# An antibody Fv against a Lactobacillus DUF2922 domain-containing protein

Our target was a DUF2922 domain-containing protein from Lactobacillus: MAETTKALKLTFTNSEGKKSSLTLSKVAKDLTPEIIGQAMEKISQANVFNKEGKDLYISPQGAVYIERTVTDAYTNPEAKDDKQD

We started from this Fv, its heavy (H:) and light (L:) chains each numbered sequentially: VH: DVQLQESGPSLVKPSQTLSLTCSVTGDLNKAGKLSWIRKFPGNRLEYMGYVTSSGHPGYNPSLKSRISITRDTSKNQYYLDLNSVTTEDTATYYCANHFLSYWGQGTLVTVSA VL: DIVLTQSPATLSVTPGNSVSLSCRASQSVSFFLHWYQQKSHESPRLLIKFISMRLSGIPSRFSGSGSGTDFTLSINSVETEDFGMYFCQQGQSILTTFGGGTKLEIK

This is the structural model for those sequences.
Amino acid sequence: MAETTKALKLTFTNSEGKKSSLTLSKVAKDLTPEIIGQAMEKISQANVFNKEGKDLYISPQGAVYIERTVTDAYTNPEAKDDKQD
Amino acid sequence: DVQLQESGPSLVKPSQTLSLTCSVTGDLNKAGKLSWIRKFPGNRLEYMGYVTSSGHPGYNPSLKSRISITRDTSKNQYYLDLNSVTTEDTATYYCANHFLSYWGQGTLVTVSA
Amino acid sequence: DIVLTQSPATLSVTPGNSVSLSCRASQSVSFFLHWYQQKSHESPRLLIKFISMRLSGIPSRFSGSGSGTDFTLSINSVETEDFGMYFCQQGQSILTTFGGGTKLEIK
Repeated sequence: MAETTKALKLTFTNSEGKKSSLTLSKVAKDLTPEIIGQAMEKISQANVFNKEGKDLYISPQGAVYIERTVTDAYTNPEAKDDKQD
Repeated sequence: DVQLQESGPSLVKPSQTLSLTCSVTGDLNKAGKLSWIRKFPGNRLEYMGYVTSSGHPGYNPSLKSRISITRDTSKNQYYLDLNSVTTEDTATYYCANHFLSYWGQGTLVTVSA
Repeated sequence: DIVLTQSPATLSVTPGNSVSLSCRASQSVSFFLHWYQQKSHESPRLLIKFISMRLSGIPSRFSGSGSGTDFTLSINSVETEDFGMYFCQQGQSILTTFGGGTKLEIK
């Protein structure tokens, strides 16, 4: 049995010039670039004025959906204790 | 909304330092990172660099050895210094906000002997 | 360095006709491609963000499209107030770059 999860990873540049990411696990699957871009800009704008000493999310740099699929390599045939029925 | 205005000399001699000030008024929450951009006589735009609200700068590599961008938080002013100018630095200089949605009026700086 | 190449360099059009301006990136800029207008003696004006998001107050005759490396600004039924310079700008890198511009002029 395979289980797939989908998260949205937003990547920003921080005050040290390095990447800083924010991952959202409960988000609509097929958001448009317009919606994602606007959200990232709001995050950048809030973080620039709400933190002292370190700006984590200065500039939007990218956004990707991340799909993770977990597939059982082995399932014990007798793991289910179903004796009759 | 936010307002930006550039000020400084309009004429600079070769080898001198070009120094400009960007004054910011209005909704300062929308200013954020402050950028400097210039437009050359041939209508080419060049992004020069930025300084963040916390004072961290970033510079265009082509200018890295000559450029300094700083800020004064108490005055809501941002500064551009460009050292060792040549006639090729003649341009209209703009400051702009975080997402380049608000621009100053621009100031023409001519570099001439 | 991400290079943005705009074509044509000059585009002559009779008002009322439609035009398309091209911006090509040397590498993918994802959806971080923006368009500006600059008229004579004015500062650049942001028209479109994120390929196709028209800003408030921008006429609906302006639209953007494209993906990855190839982008287009379309102006449906050009008006006399639209003449001027048009620039694309990439925000994929923290140190952004601009295209060389397209001059839109009256035919």

Every structure and outcome here came from a model's predictions rather than from experiments.

## Step 1: H:53 and L:31

We began with H:serine 53 to aspartate and L:phenylalanine 31 to leucine. The variant was predicted to bind more weakly than the starting design, which remained our reference.

L:Phe31 had rested against the target's Pro33, Ile36 and Ala63 (target residues carry no prefix), while H:Ser53 had grazed Asp55. The variant could not be placed reliably, but leucine may have covered that hydrophobic patch less well, or the new aspartate may have repelled Asp55.

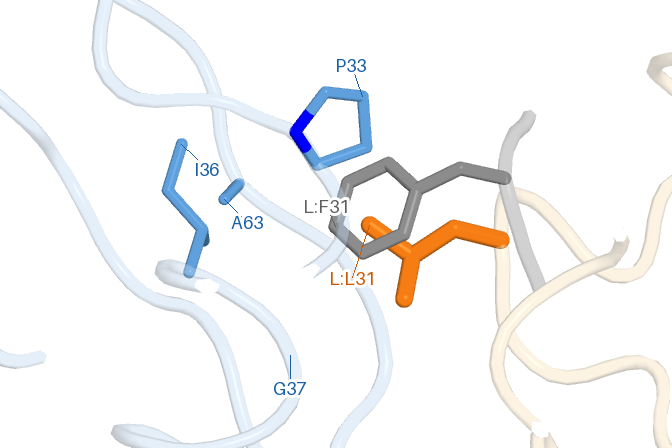
L:phenylalanine 31 to leucine near Pro33, Ile36 and Ala63, with the old side chain gray, the new one orange and target residues blue. Only one of the repeated predictions is pictured each time, with dashes for its possible hydrogen bonds; the text goes by what most predictions agree on, which may be fewer bonds.

## Step 2: L:91 and L:92

Next came L:glycine 91 to serine and L:glutamine 92 to arginine, both in CDR-L3. This pair was predicted to bind more tightly and became the reference.

L:Arg92 kept glutamine's hydrogen bond to the Gln61 backbone and added one from its own backbone to Gln61. L:Ser91 brushed Ser59, Pro60 and Gln61, where glycine had brushed only Pro60. Together they probably seated the loop better on this target strand.

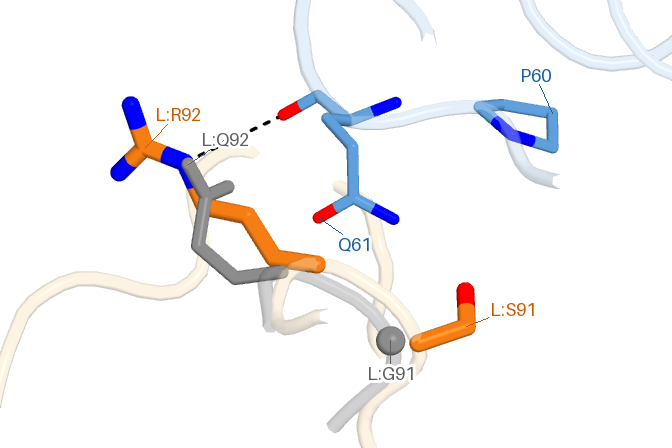
L:glutamine 92 to arginine and L:glycine 91 to serine, beside Pro60 and Gln61.

## Step 3: H:52 and L:53

With H:threonine 52 to arginine and L:methionine 53 to leucine, predicted binding weakened, so both were dropped.

In CDR-H2, arginine turned threonine's hydrogen bond with Asp55 into a salt bridge, still touched Ile58 and bonded to the Ser44 backbone. L:Leu53 lay against Glu34 and Gln38, as methionine had. So why the decline? H:His98 gained contact with Gln45 but lost its bond to the Ile58 backbone; beyond that, the contacts offered little explanation.

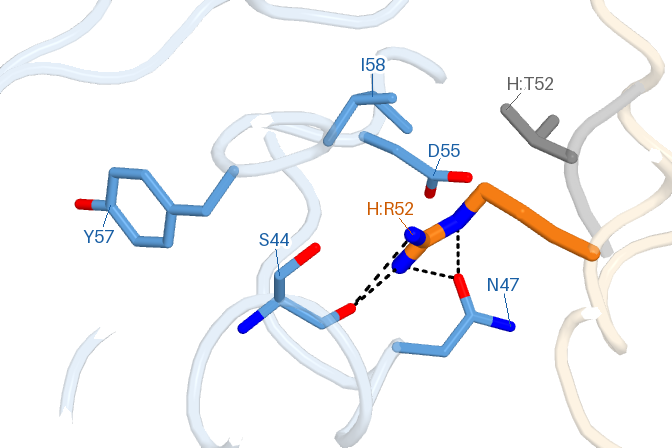
H:threonine 52 to arginine, among Ser44, Asp55 and Ile58.

## Step 4: H:52 and L:50

We then tried H:threonine 52 to tyrosine with L:phenylalanine 50 to histidine. The model predicted much weaker binding, and the reference stood.

No trustworthy arrangement emerged. L:Phe50 had lain across Gly37, Gln38 and Glu41 on the target's helix, where a glycine leaves room for a flat ring. The smaller, polar histidine may have fitted poorly, or tyrosine may have crowded threonine's place by Asp55 and Ile58.

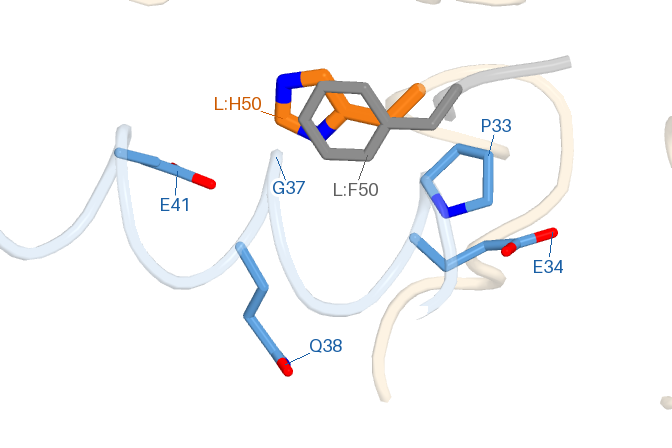
L:phenylalanine 50 to histidine, facing Gly37, Gln38 and Glu41.

## Step 5: H:99 and L:53

H:phenylalanine 99 to tyrosine came with L:methionine 53 to aspartate. The pair was predicted to bind much more weakly and was discarded.

H:Phe99, in CDR-H3, had nestled among Glu41, Ser44, Gln45 and Pro60, perhaps leaving no room for a hydroxyl. Aspartate, meanwhile, put a negative charge where methionine had touched Glu34. With the variant's position uncertain, both explanations remained guesses.

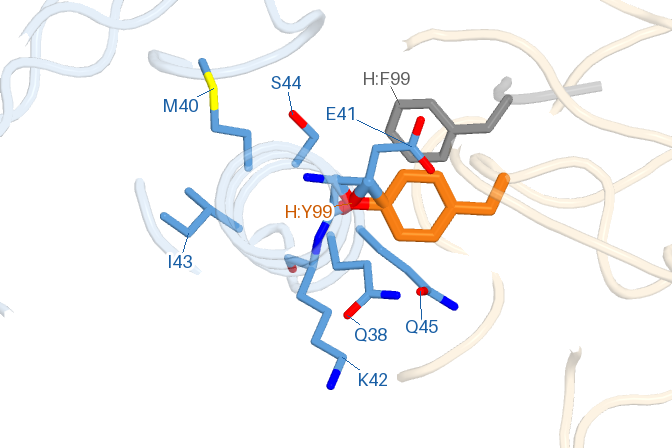
H:phenylalanine 99 to tyrosine, near Glu41, Ser44 and Gln45.

## Step 6: H:98 and L:92

Here the substitutions were H:histidine 98 to methionine and L:arginine 92 to glutamate. Weaker binding was predicted, and we kept neither.

H:Met98 leaned on Ser44 and Gln45, but its nonpolar side chain did not replace histidine's bond to the Ile58 backbone. L:Glu92 only skimmed Gln61, giving up both of arginine's bonds. Losing polar anchors along that strand was the likely cost.

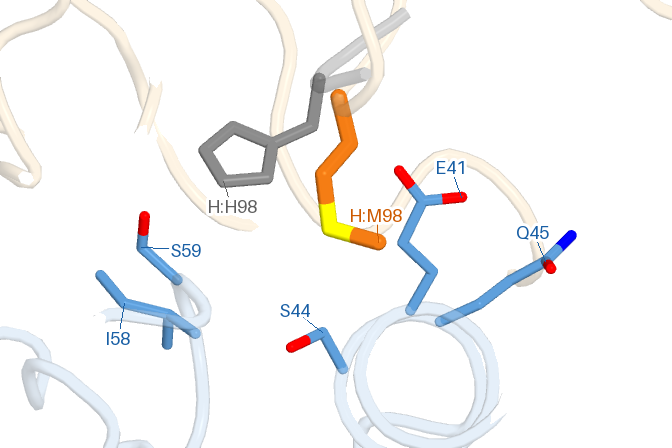
H:histidine 98 to methionine, near Ser44, Gln45 and Ile58.

## Step 7: H:99 and L:53

Now take H:phenylalanine 99 to tryptophan with L:methionine 53 to alanine. This variant was expected to bind more weakly, leaving the reference in place.

The larger ring retained Glu41, Ser44 and Pro60 but lost Gln45. The short alanine reached Glu34 but not Gln38, and neighboring L:Ser52 lost its hydrogen bond to Glu34. Both sites seemed to hold the helix less fully.

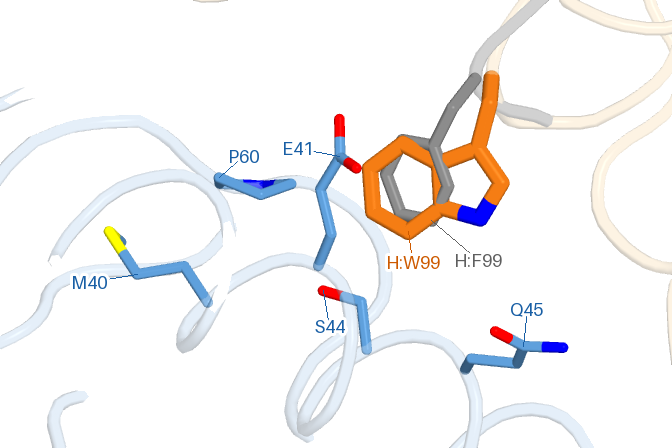
H:phenylalanine 99 to tryptophan, among Glu41, Ser44, Gln45 and Pro60.

## Step 8: H:50 and L:50

For H:tyrosine 50 to arginine and L:phenylalanine 50 to tyrosine, the prediction was weaker binding, so neither went forward.

L:Tyr50 gained hydrogen bonds to Glu41 and the Gly37 backbone, though it left Gln38. H:Arg50 merely grazed Asn14, Ser15 and Ile58, whereas tyrosine had pressed against Ile58. Lost hydrophobic contact may have outweighed the new bonds.

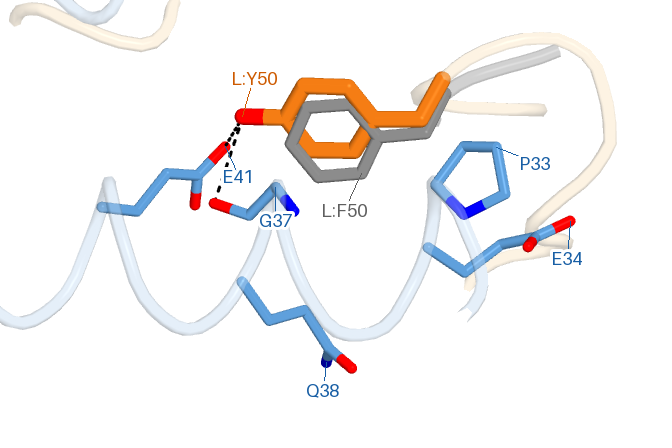
L:phenylalanine 50 to tyrosine, beside Gly37, Gln38 and Glu41.

## Step 9: L:49 and L:92

L:lysine 49 to serine was paired with L:arginine 92 to glutamine. Predicted binding became much weaker, and the pair was set aside.

L:Lys49, a framework residue, had formed a salt bridge with Glu41, which a short, neutral serine cannot do. Glutamine undid one substitution from step 2. The model found no dependable placement, and we could not divide the blame.

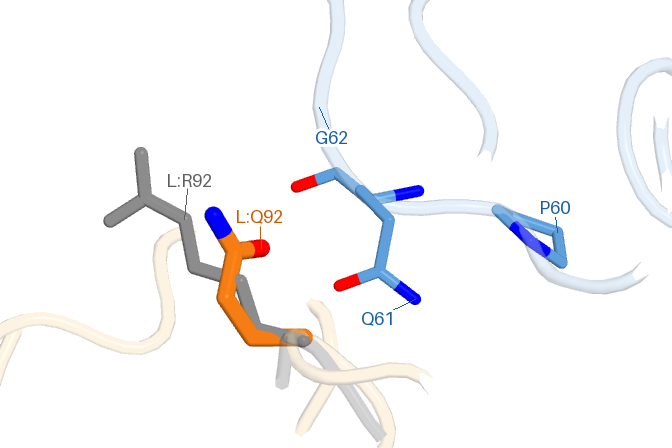
L:arginine 92 to glutamine near Pro60, Gln61 and Gly62, with the variant laid onto the earlier design's pose.

## Step 10: H:54 and L:49

We moved to H:serine 54 to tyrosine and L:lysine 49 to arginine. The result was predicted to bind much more weakly and was not retained.

L:Arg49 preserved the Glu41 salt bridge. H:Tyr54 traded serine's hydrogen bond with Asp55 for contact with Asn47, Asn50 and Asp55. H:Thr52 and H:His56 gained contacts nearby, but L:Phe31 came away from Ile36 and Ala63, suggesting that the Fv had tilted off that hydrophobic patch.

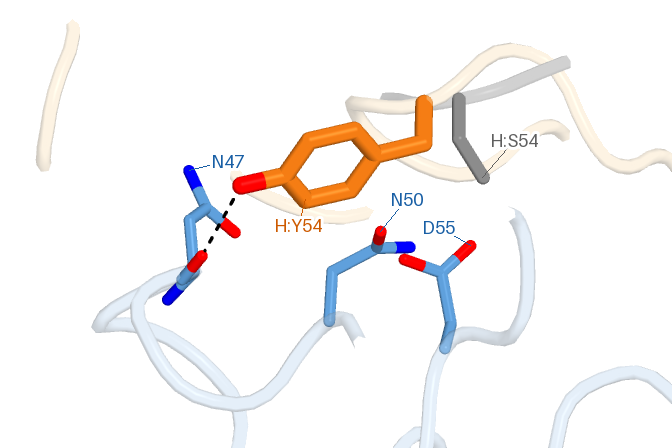
H:serine 54 to tyrosine, next to Asn47, Asn50 and Asp55.

## Step 11: H:53 and H:99

H:serine 53 to arginine, with H:phenylalanine 99 to leucine, gave weaker predicted binding. The reference was unchanged.

Arginine swapped serine's bond to Asn47 for one to the Ala46 backbone. Leucine kept Glu41 but lost Ser44, Gln45 and Pro60, probably underfilling the ring's space. New heavy-chain bonds appeared elsewhere, yet H:His98 lost the Ile58 backbone and L:Phe31 lost Ala63.

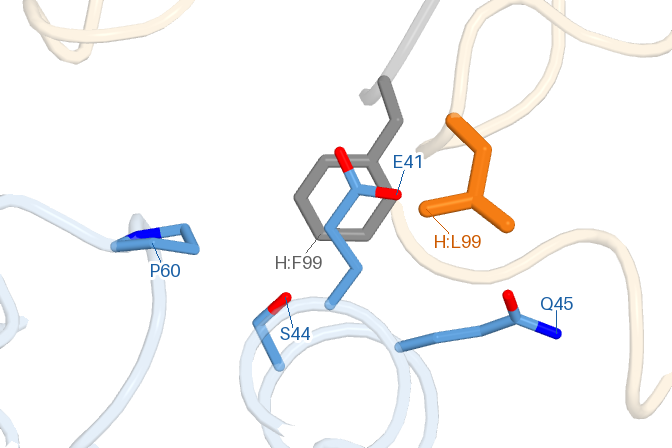
H:phenylalanine 99 to leucine, near Glu41, Ser44, Gln45 and Pro60.

## Step 12: H:52 and L:93

Then came H:threonine 52 to arginine and L:serine 93 to glycine. This design was predicted to bind much more tightly and became the reference.

H:Arg52 again formed a salt bridge with Asp55, now bonding to the backbones of both Ser44 and Ala46. Where serine had skimmed Gln61, L:Gly93 made a backbone-to-backbone bond with Pro60, perhaps through glycine's flexibility. CDR-H1 also engaged: the H:Ala31 and H:Gly32 backbones bonded to Gln45, and H:Lys33 took over the Ile58 backbone bond from H:His98.

Remember that the same arginine had accompanied a decline in step 3. Its partner substitution evidently mattered, though neither was tested alone.

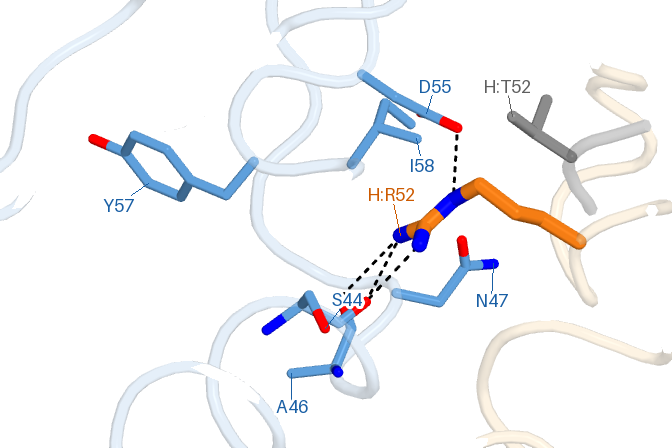
H:threonine 52 to arginine, among Ser44, Ala46, Asp55 and Ile58.

## Step 13: H:33 and H:52

With H:lysine 33 to leucine and H:arginine 52 to tyrosine, the Fv was predicted to bind more weakly, so we kept the reference.

Leucine, lacking lysine's amine, lost the bonds to Ser59 and the Ile58 backbone. Tyrosine bonded to Asn47 and the Ser44 backbone but surrendered the salt bridge. H:His56 and H:His98 gained bonds, apparently too little to offset these losses and CDR-H1's release of Gln45.

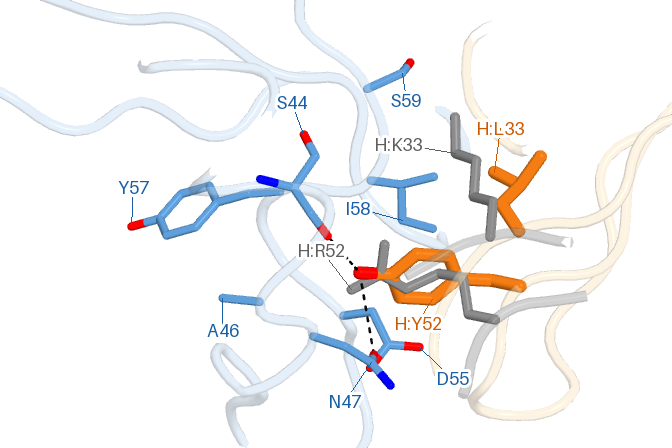
H:arginine 52 to tyrosine and H:lysine 33 to leucine, around Ser44, Asn47, Asp55, Ile58 and Ser59.

## Step 14: H:54 and H:98

Much weaker binding was predicted for H:serine 54 to aspartate with H:histidine 98 to glutamine, and both were dropped.

Aspartate replaced a hydrogen bond to Asp55 with a nearby like charge. H:His98 had by now been bonding to Ser44 and the Glu41 and Gln45 backbones; glutamine hardly reached the helix. CDR-H1 also let go of Gln45. Repulsion and lost bonds probably both contributed.

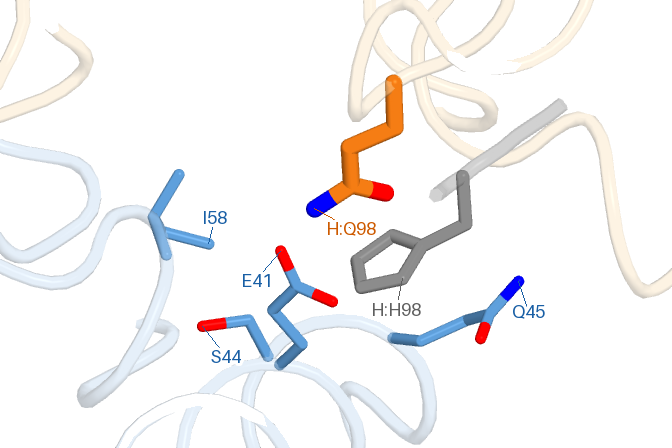
H:histidine 98 to glutamine, near Glu41, Ser44 and Gln45.

## Step 15: H:31 and L:32

We tried H:alanine 31 to threonine alongside L:phenylalanine 32 to glutamine. The variant was predicted to bind much more weakly and went no further.

L:Phe32 had covered Met40, Pro60, Gln61 and Gly62, a largely nonpolar surface that suits a ring better than an amide. Branched threonine may also have disturbed alanine's close fit against Gln45. No credible complex emerged to test either idea.

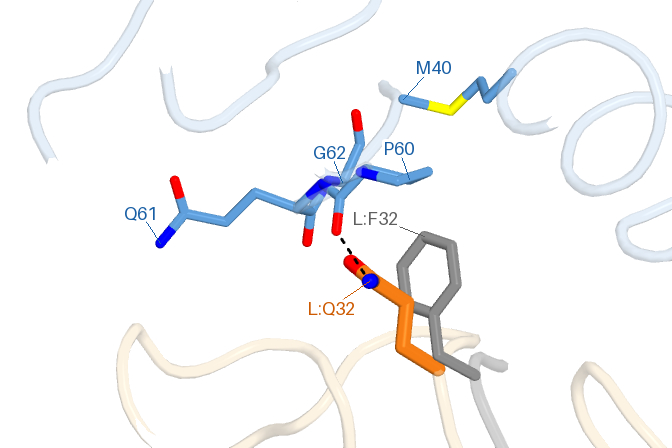
L:phenylalanine 32 to glutamine, by Met40, Pro60, Gln61 and Gly62.

## Step 16: H:32 and L:93

H:glycine 32 to glutamate and L:glycine 93 to valine together made predicted binding much weaker. The reference held.

H:Glu32 touched Gln45 and bonded to Asn47, while L:Val93 just brushed Ser59. Both glycines' backbone bonds disappeared, along with H:Ala31's hold on Gln45 and H:Lys33's bond to Ile58. Side chains here plausibly prevented the backbones from approaching closely.

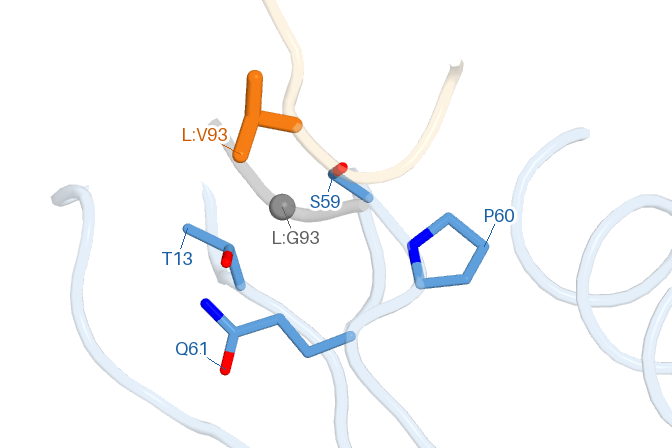
L:glycine 93 to valine, near Ser59, Pro60 and Gln61.

## What this target wanted

The best design came from step 12 and carried H:Arg52, L:Ser91, L:Arg92 and L:Gly93. It was predicted to bind much more tightly than the start, with moderate confidence in the interface.

Here is its sequence: VH: DVQLQESGPSLVKPSQTLSLTCSVTGDLNKAGKLSWIRKFPGNRLEYMGYVRSSGHPGYNPSLKSRISITRDTSKNQYYLDLNSVTTEDTATYYCANHFLSYWGQGTLVTVSA VL: DIVLTQSPATLSVTPGNSVSLSCRASQSVSFFLHWYQQKSHESPRLLIKFISMRLSGIPSRFSGSGSGTDFTLSINSVETEDFGMYFCQQSRGILTTFGGGTKLEIK

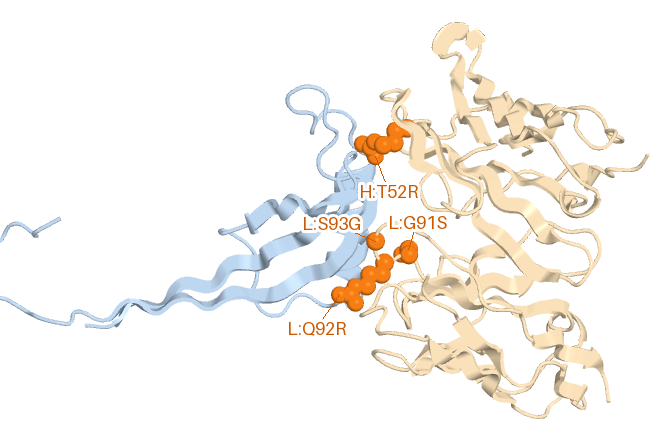
The final complex, with the target pale blue, the binder pale orange and side chains differing from the start as orange spheres.

Substitutions always came in pairs, so these preferences are inferences. The predictions favored phenylalanines at L:31, L:32, L:50 and H:99 against the target's helix and adjoining strand, with L:Met53 over Glu34 and Gln38 and H:Tyr50 on Ile58. They favored positive charges opposite the acids: L:Lys49 at Glu41 and, alongside L:Gly93, H:Arg52 at Asp55.

They also favored hydrogen bonds to the target's backbone, from H:Lys33, H:His98 and L:Arg92, and small residues where the chains met closely: H:Ala31, H:Gly32, H:Ser54 and L:Gly93. What they disfavored was acidic side chains near Asp55 or Glu34, bulk at those small positions, and replacing the aromatic rings, even when a variant gained hydrogen bonds.